# Tuning a minibinder against oxidized purine nucleoside triphosphate hydrolase

Target sequence: MRQATVCFLLRRHEVLLGLKKVRFGAGRYAGIGGGVEAREMPEQAALRELAEEIGVTVEEDQLQFRGEVTFLFSARPAWHQRVHIYTLTRWQGEPQESEEMRPEWFSVSALPLDRMWADAAHWLPEVLTGKTVRLECVYADDGATLSSVMAL

Starting binder sequence: GKEALEAEVSKYSEEQLKQIARDMYELQQSGELTPELKDFLYDLLESYFSDKEEFEKFWNVVSQ

Predicted starting complex, target first:
Amino acid sequence: MRQATVCFLLRRHEVLLGLKKVRFGAGRYAGIGGGVEAREMPEQAALRELAEEIGVTVEEDQLQFRGEVTFLFSARPAWHQRVHIYTLTRWQGEPQESEEMRPEWFSVSALPLDRMWADAAHWLPEVLTGKTVRLECVYADDGATLSSVMAL
Amino acid sequence: GKEALEAEVSKYSEEQLKQIARDMYELQQSGELTPELKDFLYDLLESYFSDKEEFEKFWNVVSQ
């Protein structure tokens, strides 16, 4: 199963999200992350993606693990992904726009859930309160339509 | 140990790539490969490559 990461920077009741600028998910907000490469652990991928996408440097011990969401595609098992979720409250550098993402701060009480992937509403509010989640989300073969959510 | 584990992960990744390429071909033949799904598969497949030039060569072959 392919593995990926997503990170949420937190300050003062705000969360940093990225507006995806290009390709799949363009126009939607998400956390900062991407695929785990060969020979990487999920935490290493999270650090690399934070540097690549928004130019911030983070030490591994600054990541707070908040659980996993597994994305399933019933007819397409090769498309399955396990996403590791992290939050962090300290980093070096200022979040910067890249070709792929535009970072933006949101109040944790006013998340742009209608402009995020549908699964986010089922876990992001809990994660931002410091809880750990473990979900399975079944998407349709269009890669975008959420069919079901199950807590593990 | 470590070298054997890395070899198994590499073989598993190759089988995953082949299956995704077959899935894409089927979707194209059935007319179900939408631009959005093509973008999803582009991002999914890109994660399997460390060399962007090699990925683009692979992509150009499988997306025809």
């Amino acid at each position: 199963m392919r593995q990926a990461t997503v990170c949420f920077l937190l300050r003062r009741h705000e969360v940093l999200l990225g507006l995806k600028k290009v390709r799949f998910g363009a126009g939607r907000y998400a956390g900062i992350g991407g695929g785990v490469e060969a020979r990487e652990m999920p935490e290493q991928a999270a650090l690399r993606e934070l540097a690549e996408e928004i130019g911030v440097t983070v030490e591994e011990d600054q990541l707070q693990f908040r659980g996993e969401v597994t994305f399933l595609f019933s007819a397409r098992p090769a498309w399955h992904q396990r996403v590791h979720i992290y939050t962090l409250t300290r980093w070096q550098g200022e979040p910067q726009e890249s070709e792929e993402m535009r970072p933006e701060w949101f109040s944790v009480s006013a998340l742009p859930l209608d402009r995020m992937w549908a699964d986010a509403a089922h876990w992001l509010p809990e994660v931002l309160t410091g809880k750990t989640v473990r979900l399975e989300c079944v998407y349709a073969d269009d890669g975008a339509t959420l069919s079901s959510v199950m807590a593990l | 140990g470590k070298e054997a584990l890395e070899a198994e992960v590499s073989k598993y990744s190759e089988e995953q790539l082949k299956q995704i390429a077959r899935d894409m071909y089927e979707l194209q033949q059935s007319g179900e490969l939408t631009p959005e799904l093509k973008d999803f598969l582009y991002d999914l497949l890109e994660s399997y490559f460390s060399d962007k030039e090699e990925f683009e060569k692979f992509w150009n072959v499988v997306s025809q």

The target is an oxidized purine nucleoside triphosphate hydrolase from the Terrabacteria group, and the binder has 64 residues. At the start, the binder's second helix lies against target R76, A78 and W79. Its third helix runs past the target's aromatic F24, F73 and W79 and positively charged R2, K20 and R23.

All structures and binding outcomes here are computed rather than measured. Each variant is made from, and compared with, the best design so far, called the parent. Substitutions always refer to the binder.

## Q16N and S47D

Binder Q16, in the second helix, rests on target A78, while binder S47, in the third, hydrogen-bonds to target R2. Does Q16N with S47D improve predicted binding?

Prediction: Yes, and this variant becomes the parent.

Binder N16 still touches target A78. Binder D47 makes a backbone hydrogen bond with target R2 and adds contact with target G35. Because the substitutions arrive together, neither can claim the gain alone.

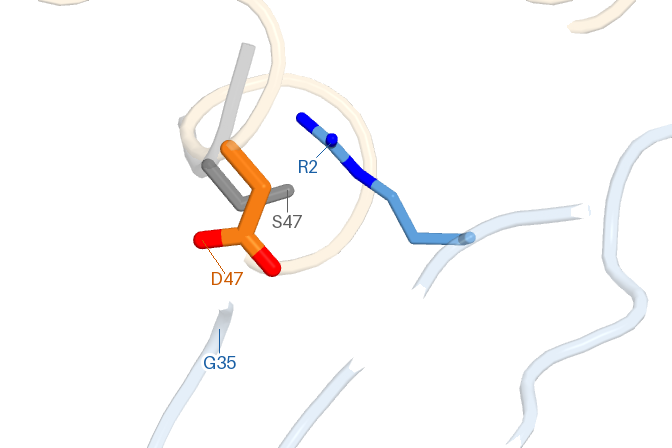
S47D beside target R2 and G35, with the old side chain in gray, the new one in orange and target residues in blue. Throughout, dashed lines are the polar contacts of just the one model drawn; the text counts only contacts that most of the models share.

## L41F

Binder L41, in the third helix, leans against target W79. Does L41F improve modelled binding, or is it a liability?

Prediction: It's a liability, so leucine stays.

Phenylalanine also touches the tryptophan, but other contacts disappear, including the salt bridge from binder E26 to target R76. The bulkier ring may nudge neighboring parts of the interface out of place.

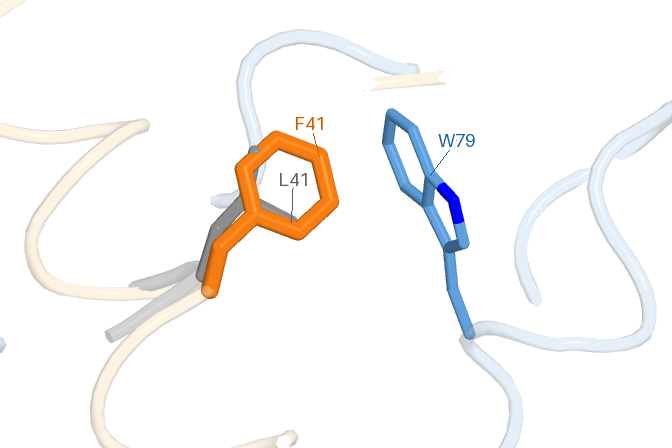
L41F beside target W79.

## F40I

Binder F40, in the third helix, sits among target F24, F73 and W79. Would F40I be a predicted step backward for this binder?

Prediction: No, a step forward, and I40 joins the parent.

The binder shifts on the target, and isoleucine meets target W117 and G143. Binder P35 and K38 now reach target F24, although binder D43 loses its salt bridge to target R23. The smaller, branched side chain probably lets the helix settle into a better position.

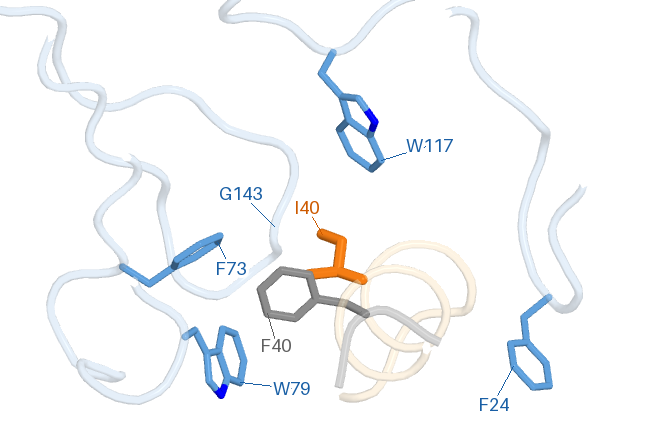
F40I with target F24, F73, W79, W117 and G143.

## D39E

Binder D39, in the third helix, touches target V22 and F24 and hydrogen-bonds to the backbone of target R23, F24 and G25. With D39E, is the binder expected to become less sticky toward the target?

Prediction: Yes, far less sticky. The parent keeps D39.

Glutamate forms a salt bridge with target R23 and touches target F24 and W117, but the backbone hydrogen bonds vanish. Its extra methylene likely carries the carboxylate past the spot where the loop can hold it.

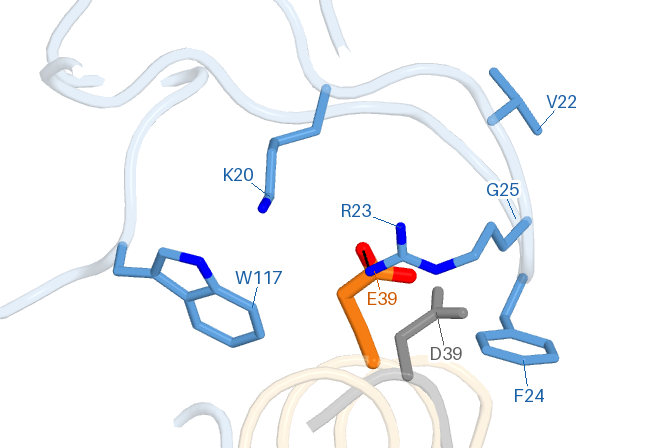
D39E with target K20, V22, R23, F24, G25 and W117.

## I40A

Binder I40 fits against target W117 and G143. Does trimming it with I40A improve predicted binding?

Prediction: No, it makes binding much worse, and isoleucine stays.

Alanine still touches target W117 but no longer reaches G143, and binder L37 loses contact with target D142. A lone methyl group probably leaves too much of this hydrophobic space empty.

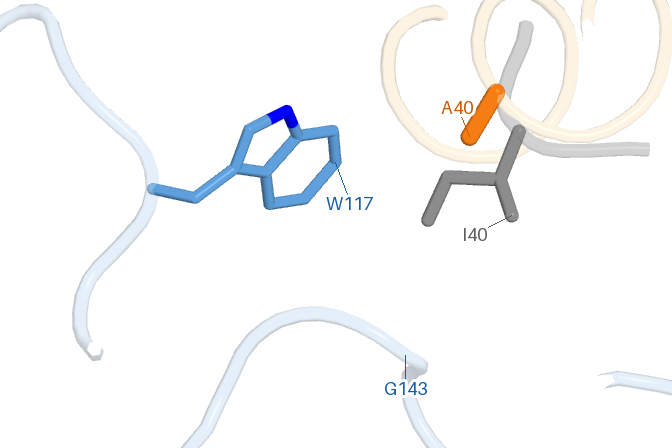
I40A beside target W117 and G143.

## E36N

Binder E36, near the start of the third helix, only grazes target G25 and R28. Does E36N improve computed binding, or is it a liability?

Prediction: It improves binding, and N36 is carried forward.

Asparagine hydrogen-bonds to target R28 and the backbone of target D142 and G143, and lies against target W117. Binder I40 also gains contact with target F73. A shorter, neutral side chain may fit more easily beside the target's acidic loop.

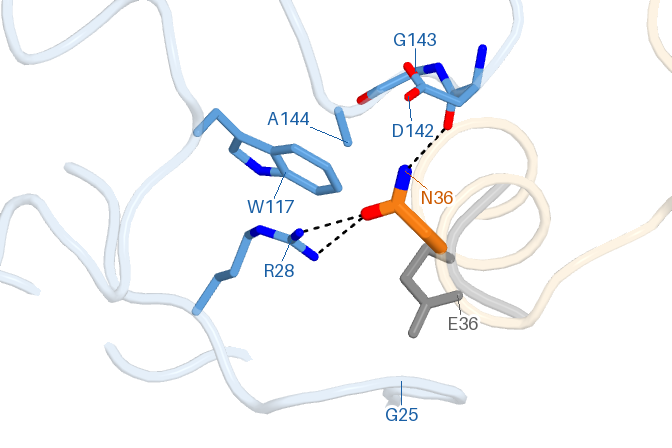
E36N with target G25, R28, W117, D142, G143 and A144.

## D23T

Binder D23, in the second helix, forms a salt bridge with target R76 and a hydrogen bond with target W79. Would D23T be a step backward in predicted binding?

Prediction: Yes, binding worsens sharply. The parent is unchanged.

Threonine touches target W79 but makes neither polar interaction. The likely cost is the missing carboxylate, which can pair with arginine while accepting a hydrogen bond from tryptophan.

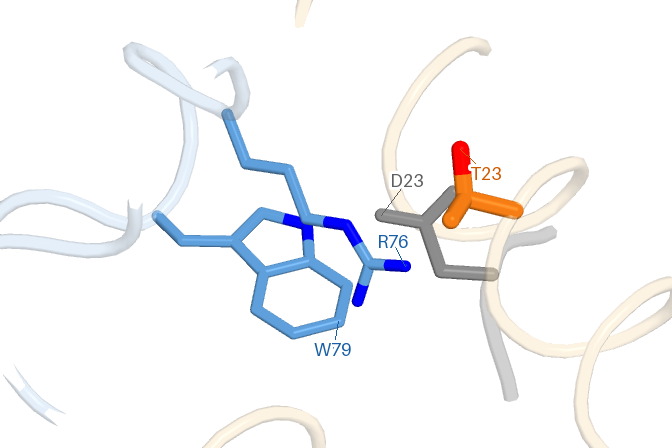
D23T beside target R76 and W79.

## Q19L

Binder Q19, in the second helix, lies against target A78. With Q19L, does the modelled binder become less sticky?

Prediction: Yes, less sticky, so glutamine remains.

Leucine keeps the contact with target A78, while binder Y42 loses touch with target V22. These small changes do not clearly explain the result.

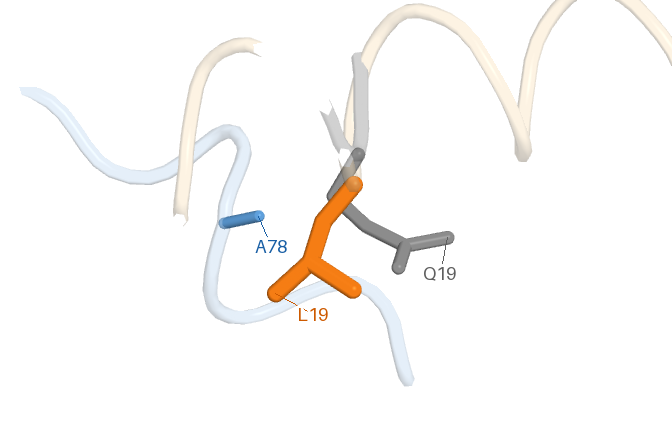
Q19L beside target A78.

## D39S

In the current parent, binder D39 touches target R23, F24 and W117 and hydrogen-bonds to the backbone of target F24 and G25. Is D39S predicted to improve binding?

Prediction: No, it makes binding worse, and aspartate stays.

Serine keeps the bond to target G25 but loses the one to F24, along with the contact with target R23. Taken with D39E, this suggests that the loop prefers a carboxylate at aspartate's length.

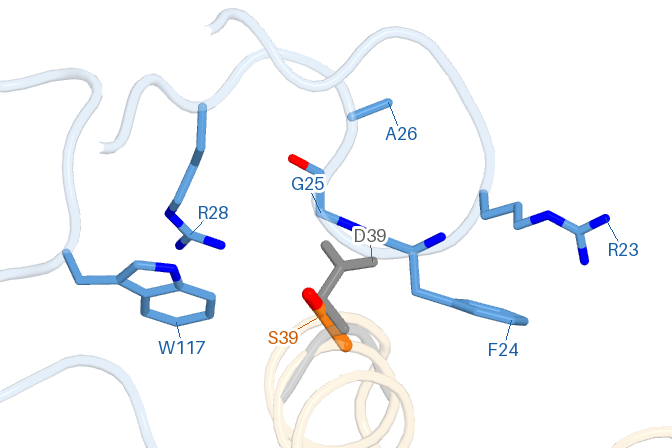
D39S with target R23, F24, G25, A26, R28 and W117.

## D47S

Binder D47 now lies against target G34 and G35, hydrogen-bonding to the G35 backbone and to target Q81. It also makes a backbone hydrogen bond with target R2. Does reverting it with D47S improve predicted binding, or is it a liability?

Prediction: Neither; it's about neutral. The parent retains D47.

Serine keeps only the bond with target R2. Aspartate's extra contacts apparently add little, perhaps because they barely repay the cost of stripping water from a charged group.

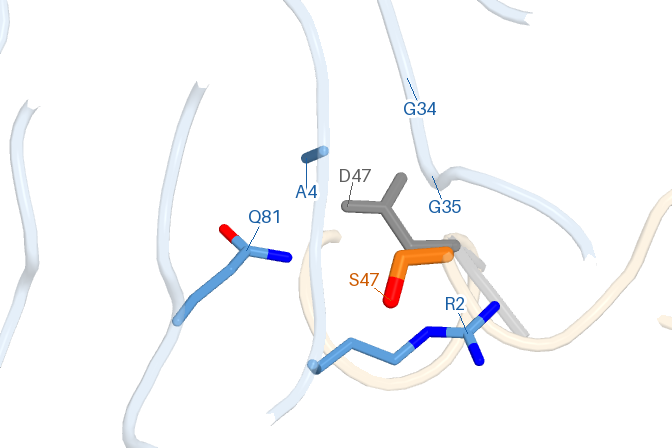
D47S with target R2, A4, G34, G35 and Q81.

## N36S

Binder N36 touches target W117 and hydrogen-bonds to target R28 and the backbone of target D142 and G143. Would N36S be a step backward for modelled binding?

Prediction: No, more like standing still, and N36 stays.

Serine keeps the bond to target R28 and touches target G143, while binder T34 picks up a hydrogen bond to the target's D142 backbone. A small, neutral residue that bonds to the arginine may be enough here.

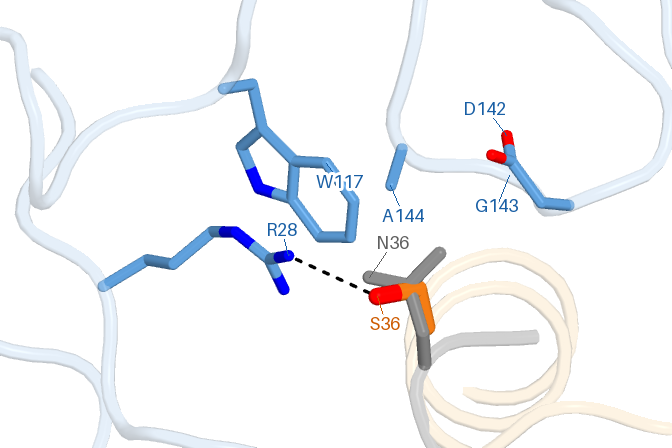
N36S with target R28, W117, D142, G143 and A144.

## I40F

Binder I40 now nestles against target F73, W117 and G143. With I40F restoring the starting residue, is the binder predicted to become less sticky?

Prediction: Yes, less sticky. Isoleucine keeps its place.

Phenylalanine returns to target F24, F73 and W79, and binder N36 loses its hydrogen bonds to target R28 and G143. With alanine apparently too small and phenylalanine too bulky, this position seems to suit a medium-sized hydrophobic side chain.

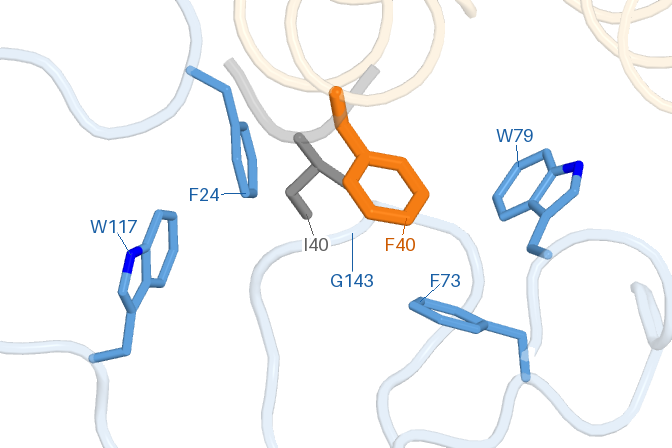
I40F with target F24, F73, W79, W117 and G143.

## L41F alongside I40 and N36

Binder L41 still contacts target W79, but the parent has since acquired I40 and N36. Does L41F improve computed binding in this setting?

Prediction: No, it makes binding worse again, and leucine is retained.

The ring touches target W79, but binder P35 leaves target F24 and binder N36 loses its bonds to the target backbone. In both parents, added bulk seems to disturb contacts elsewhere without finding a new partner of its own.

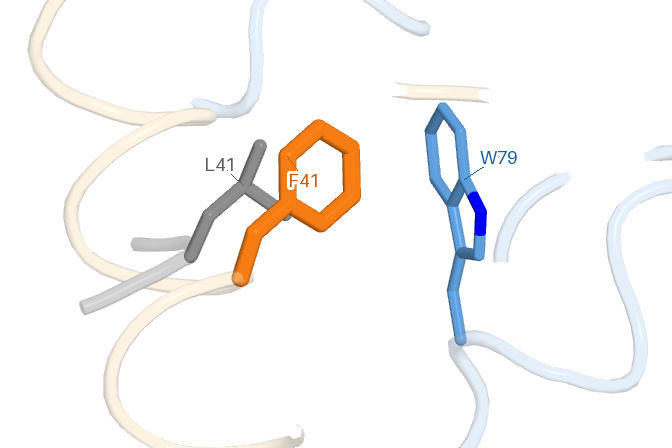
L41F next to target W79.

## Q19R and Y48R

Binder Q19 touches target A78, and binder Y48, in the third helix, rests against target R2. Does Q19R with Y48R improve predicted binding, or is the pair a liability?

Prediction: It's a serious liability, and neither substitution is kept.

The variant cannot be placed reliably on the target, so its contacts are unknown. Repulsion from target arginines such as R2 is plausible, but neither substitution can be singled out.

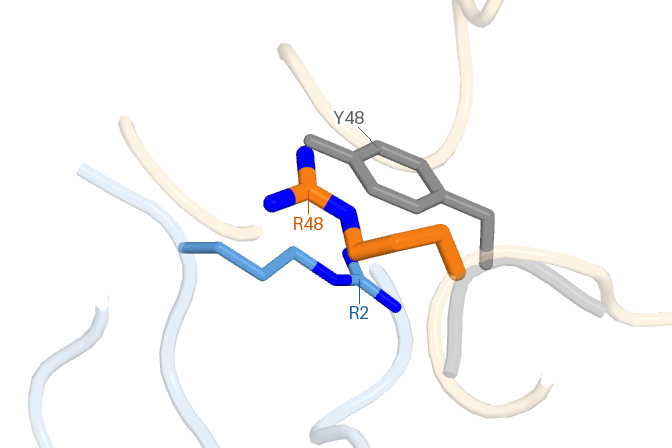
Y48R near target R2, with the variant laid onto the parent's pose.

## P35H

Binder P35, at the start of the third helix, sits against target F24. Would P35H be a predicted step backward?

Prediction: Yes, binding worsens, so proline stays.

Histidine finds no consistent partner on the target, and binder N36 loses its bonds to the target backbone. Proline's compact ring probably suits both the aromatic surface and the first turn of a helix.

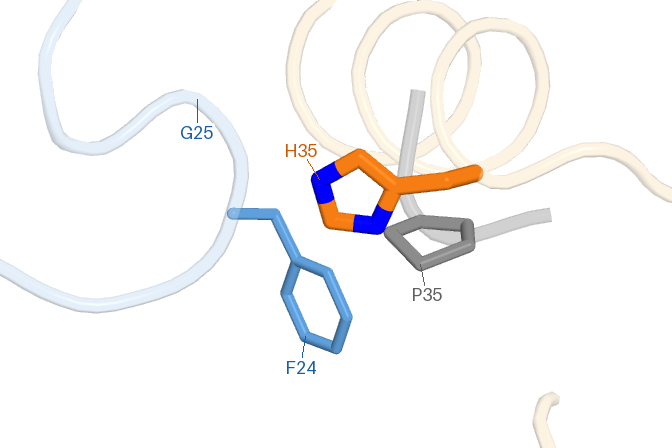
P35H beside target F24 and G25.

## N16D and K52E

Binder N16 touches target A78, while binder K52, in the fourth helix, just brushes target E100. With N16D and K52E, is the binder expected to become less sticky?

Prediction: Yes, much less sticky. Both substitutions are dropped.

Binder D16 still contacts target A78, but binder E52 puts a negative charge close to target E100. That repulsion is a likely contributor, although the pairing leaves the effect of N16D unresolved.

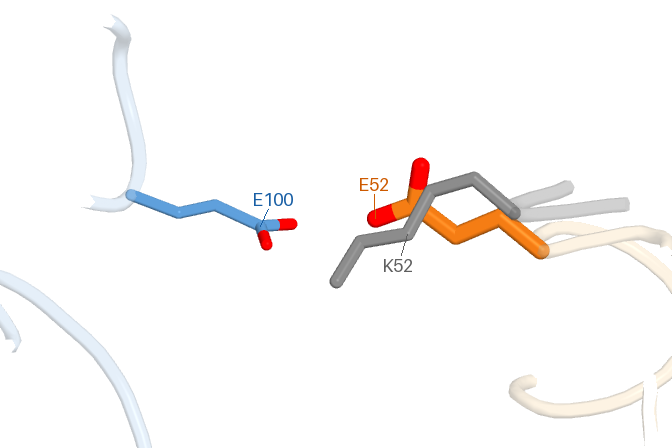
K52E beside target E100.

## D23G

Binder D23 links target R76 and W79 through its salt bridge and hydrogen bond. Does removing the side chain with D23G improve modelled binding?

Prediction: No, it makes binding far worse. The parent keeps aspartate.

Glycine scarcely reaches either target residue. The lost polar interactions probably explain much of the drop, as with threonine, and glycine's flexibility may also loosen the helix.

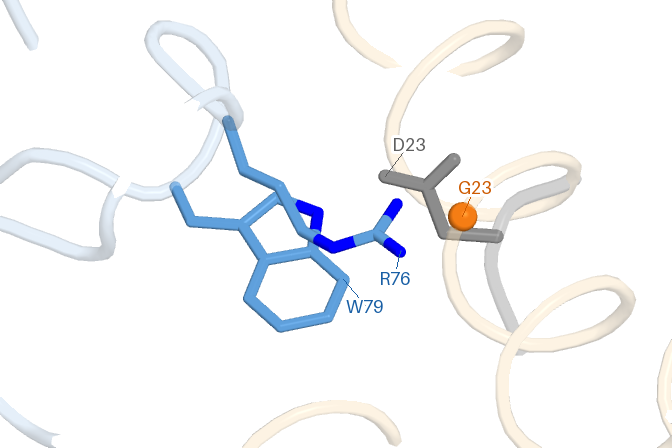
D23G beside target R76 and W79.

## D23E

D23E keeps the charge of binder D23 but lengthens the side chain that meets target R76 and W79. Does it improve predicted binding, or is it a liability?

Prediction: It's a major liability, and D23 remains.

Glutamate hydrogen-bonds to target W79 but misses the salt bridge with target R76. Threonine, glycine and glutamate all lose that bridge, which suggests that the charge must sit at aspartate's reach.

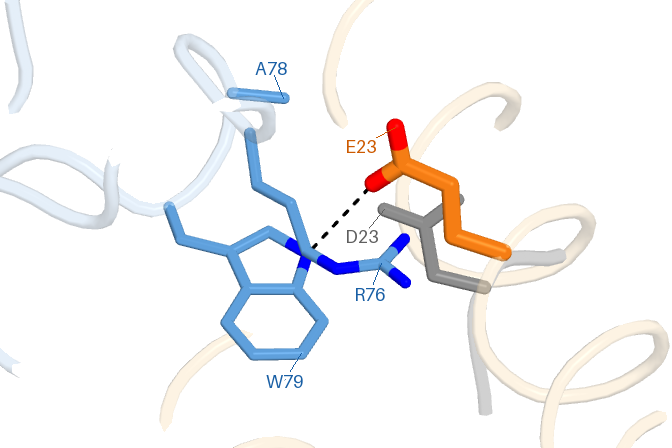
D23E with target R76, A78 and W79.

## Y42S

Binder Y42, in the third helix, lies across target V22 and F24. Would Y42S be a step backward in computed binding?

Prediction: Yes, binding worsens, and tyrosine stays.

Serine still touches target F24 but not V22, and binder D39 loses its hydrogen bond to the target's F24 backbone. Tyrosine's broad ring probably covers the loop and helps steady the neighboring contacts.

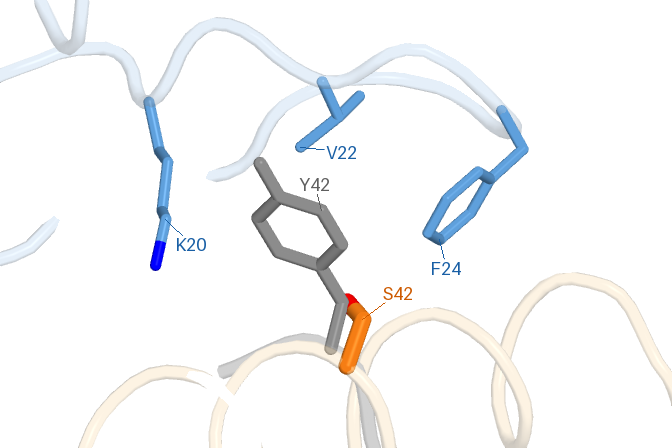
Y42S with target K20, V22 and F24.

## The design with Q16N, E36N, F40I and S47D

The best design overall carries these four substitutions. It is predicted to bind far better than the starting design, and its interface is modelled with confidence.

Final binder sequence: GKEALEAEVSKYSEENLKQIARDMYELQQSGELTPNLKDILYDLLEDYFSDKEEFEKFWNVVSQ

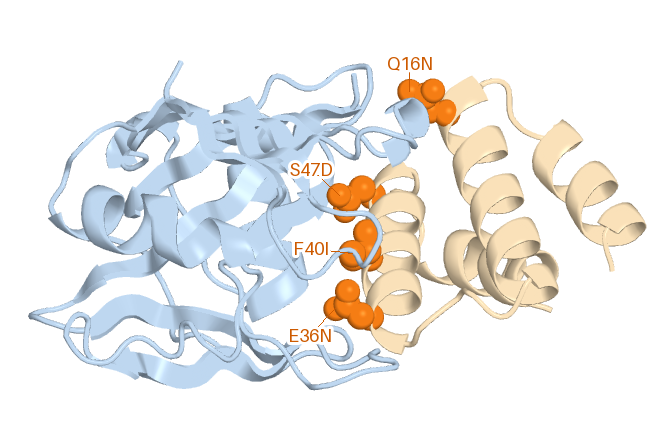
The whole final complex, with the target in pale blue, the binder in pale orange and side chains that differ from the start as orange spheres.

## What this target wants from a binder

The predictions favor precisely placed aspartates at binder positions 23 and 39. The first engages target R76 and W79, and the second holds the backbone of target F24 and G25. Every replacement tried is predicted to weaken binding, and even glutamate does so sharply.

They also favor hydrophobic side chains of fitting size: isoleucine at binder position 40 against target F73, W117 and G143, and leucine at 41 against target W79. Binder P35 and Y42 flank target F24 and fare better than the replacements tried. At binder position 36, a small, neutral partner for target R28 is preferred, with asparagine and serine about equal. Binder position 47 accepts aspartate or serine.

The predictions argue against phenylalanine at binder position 40 or 41, alanine at 40 and leucine at 19. More tentatively, since the evidence comes from paired substitutions, they discourage placing positive charge near target R2 or negative charge near target E100.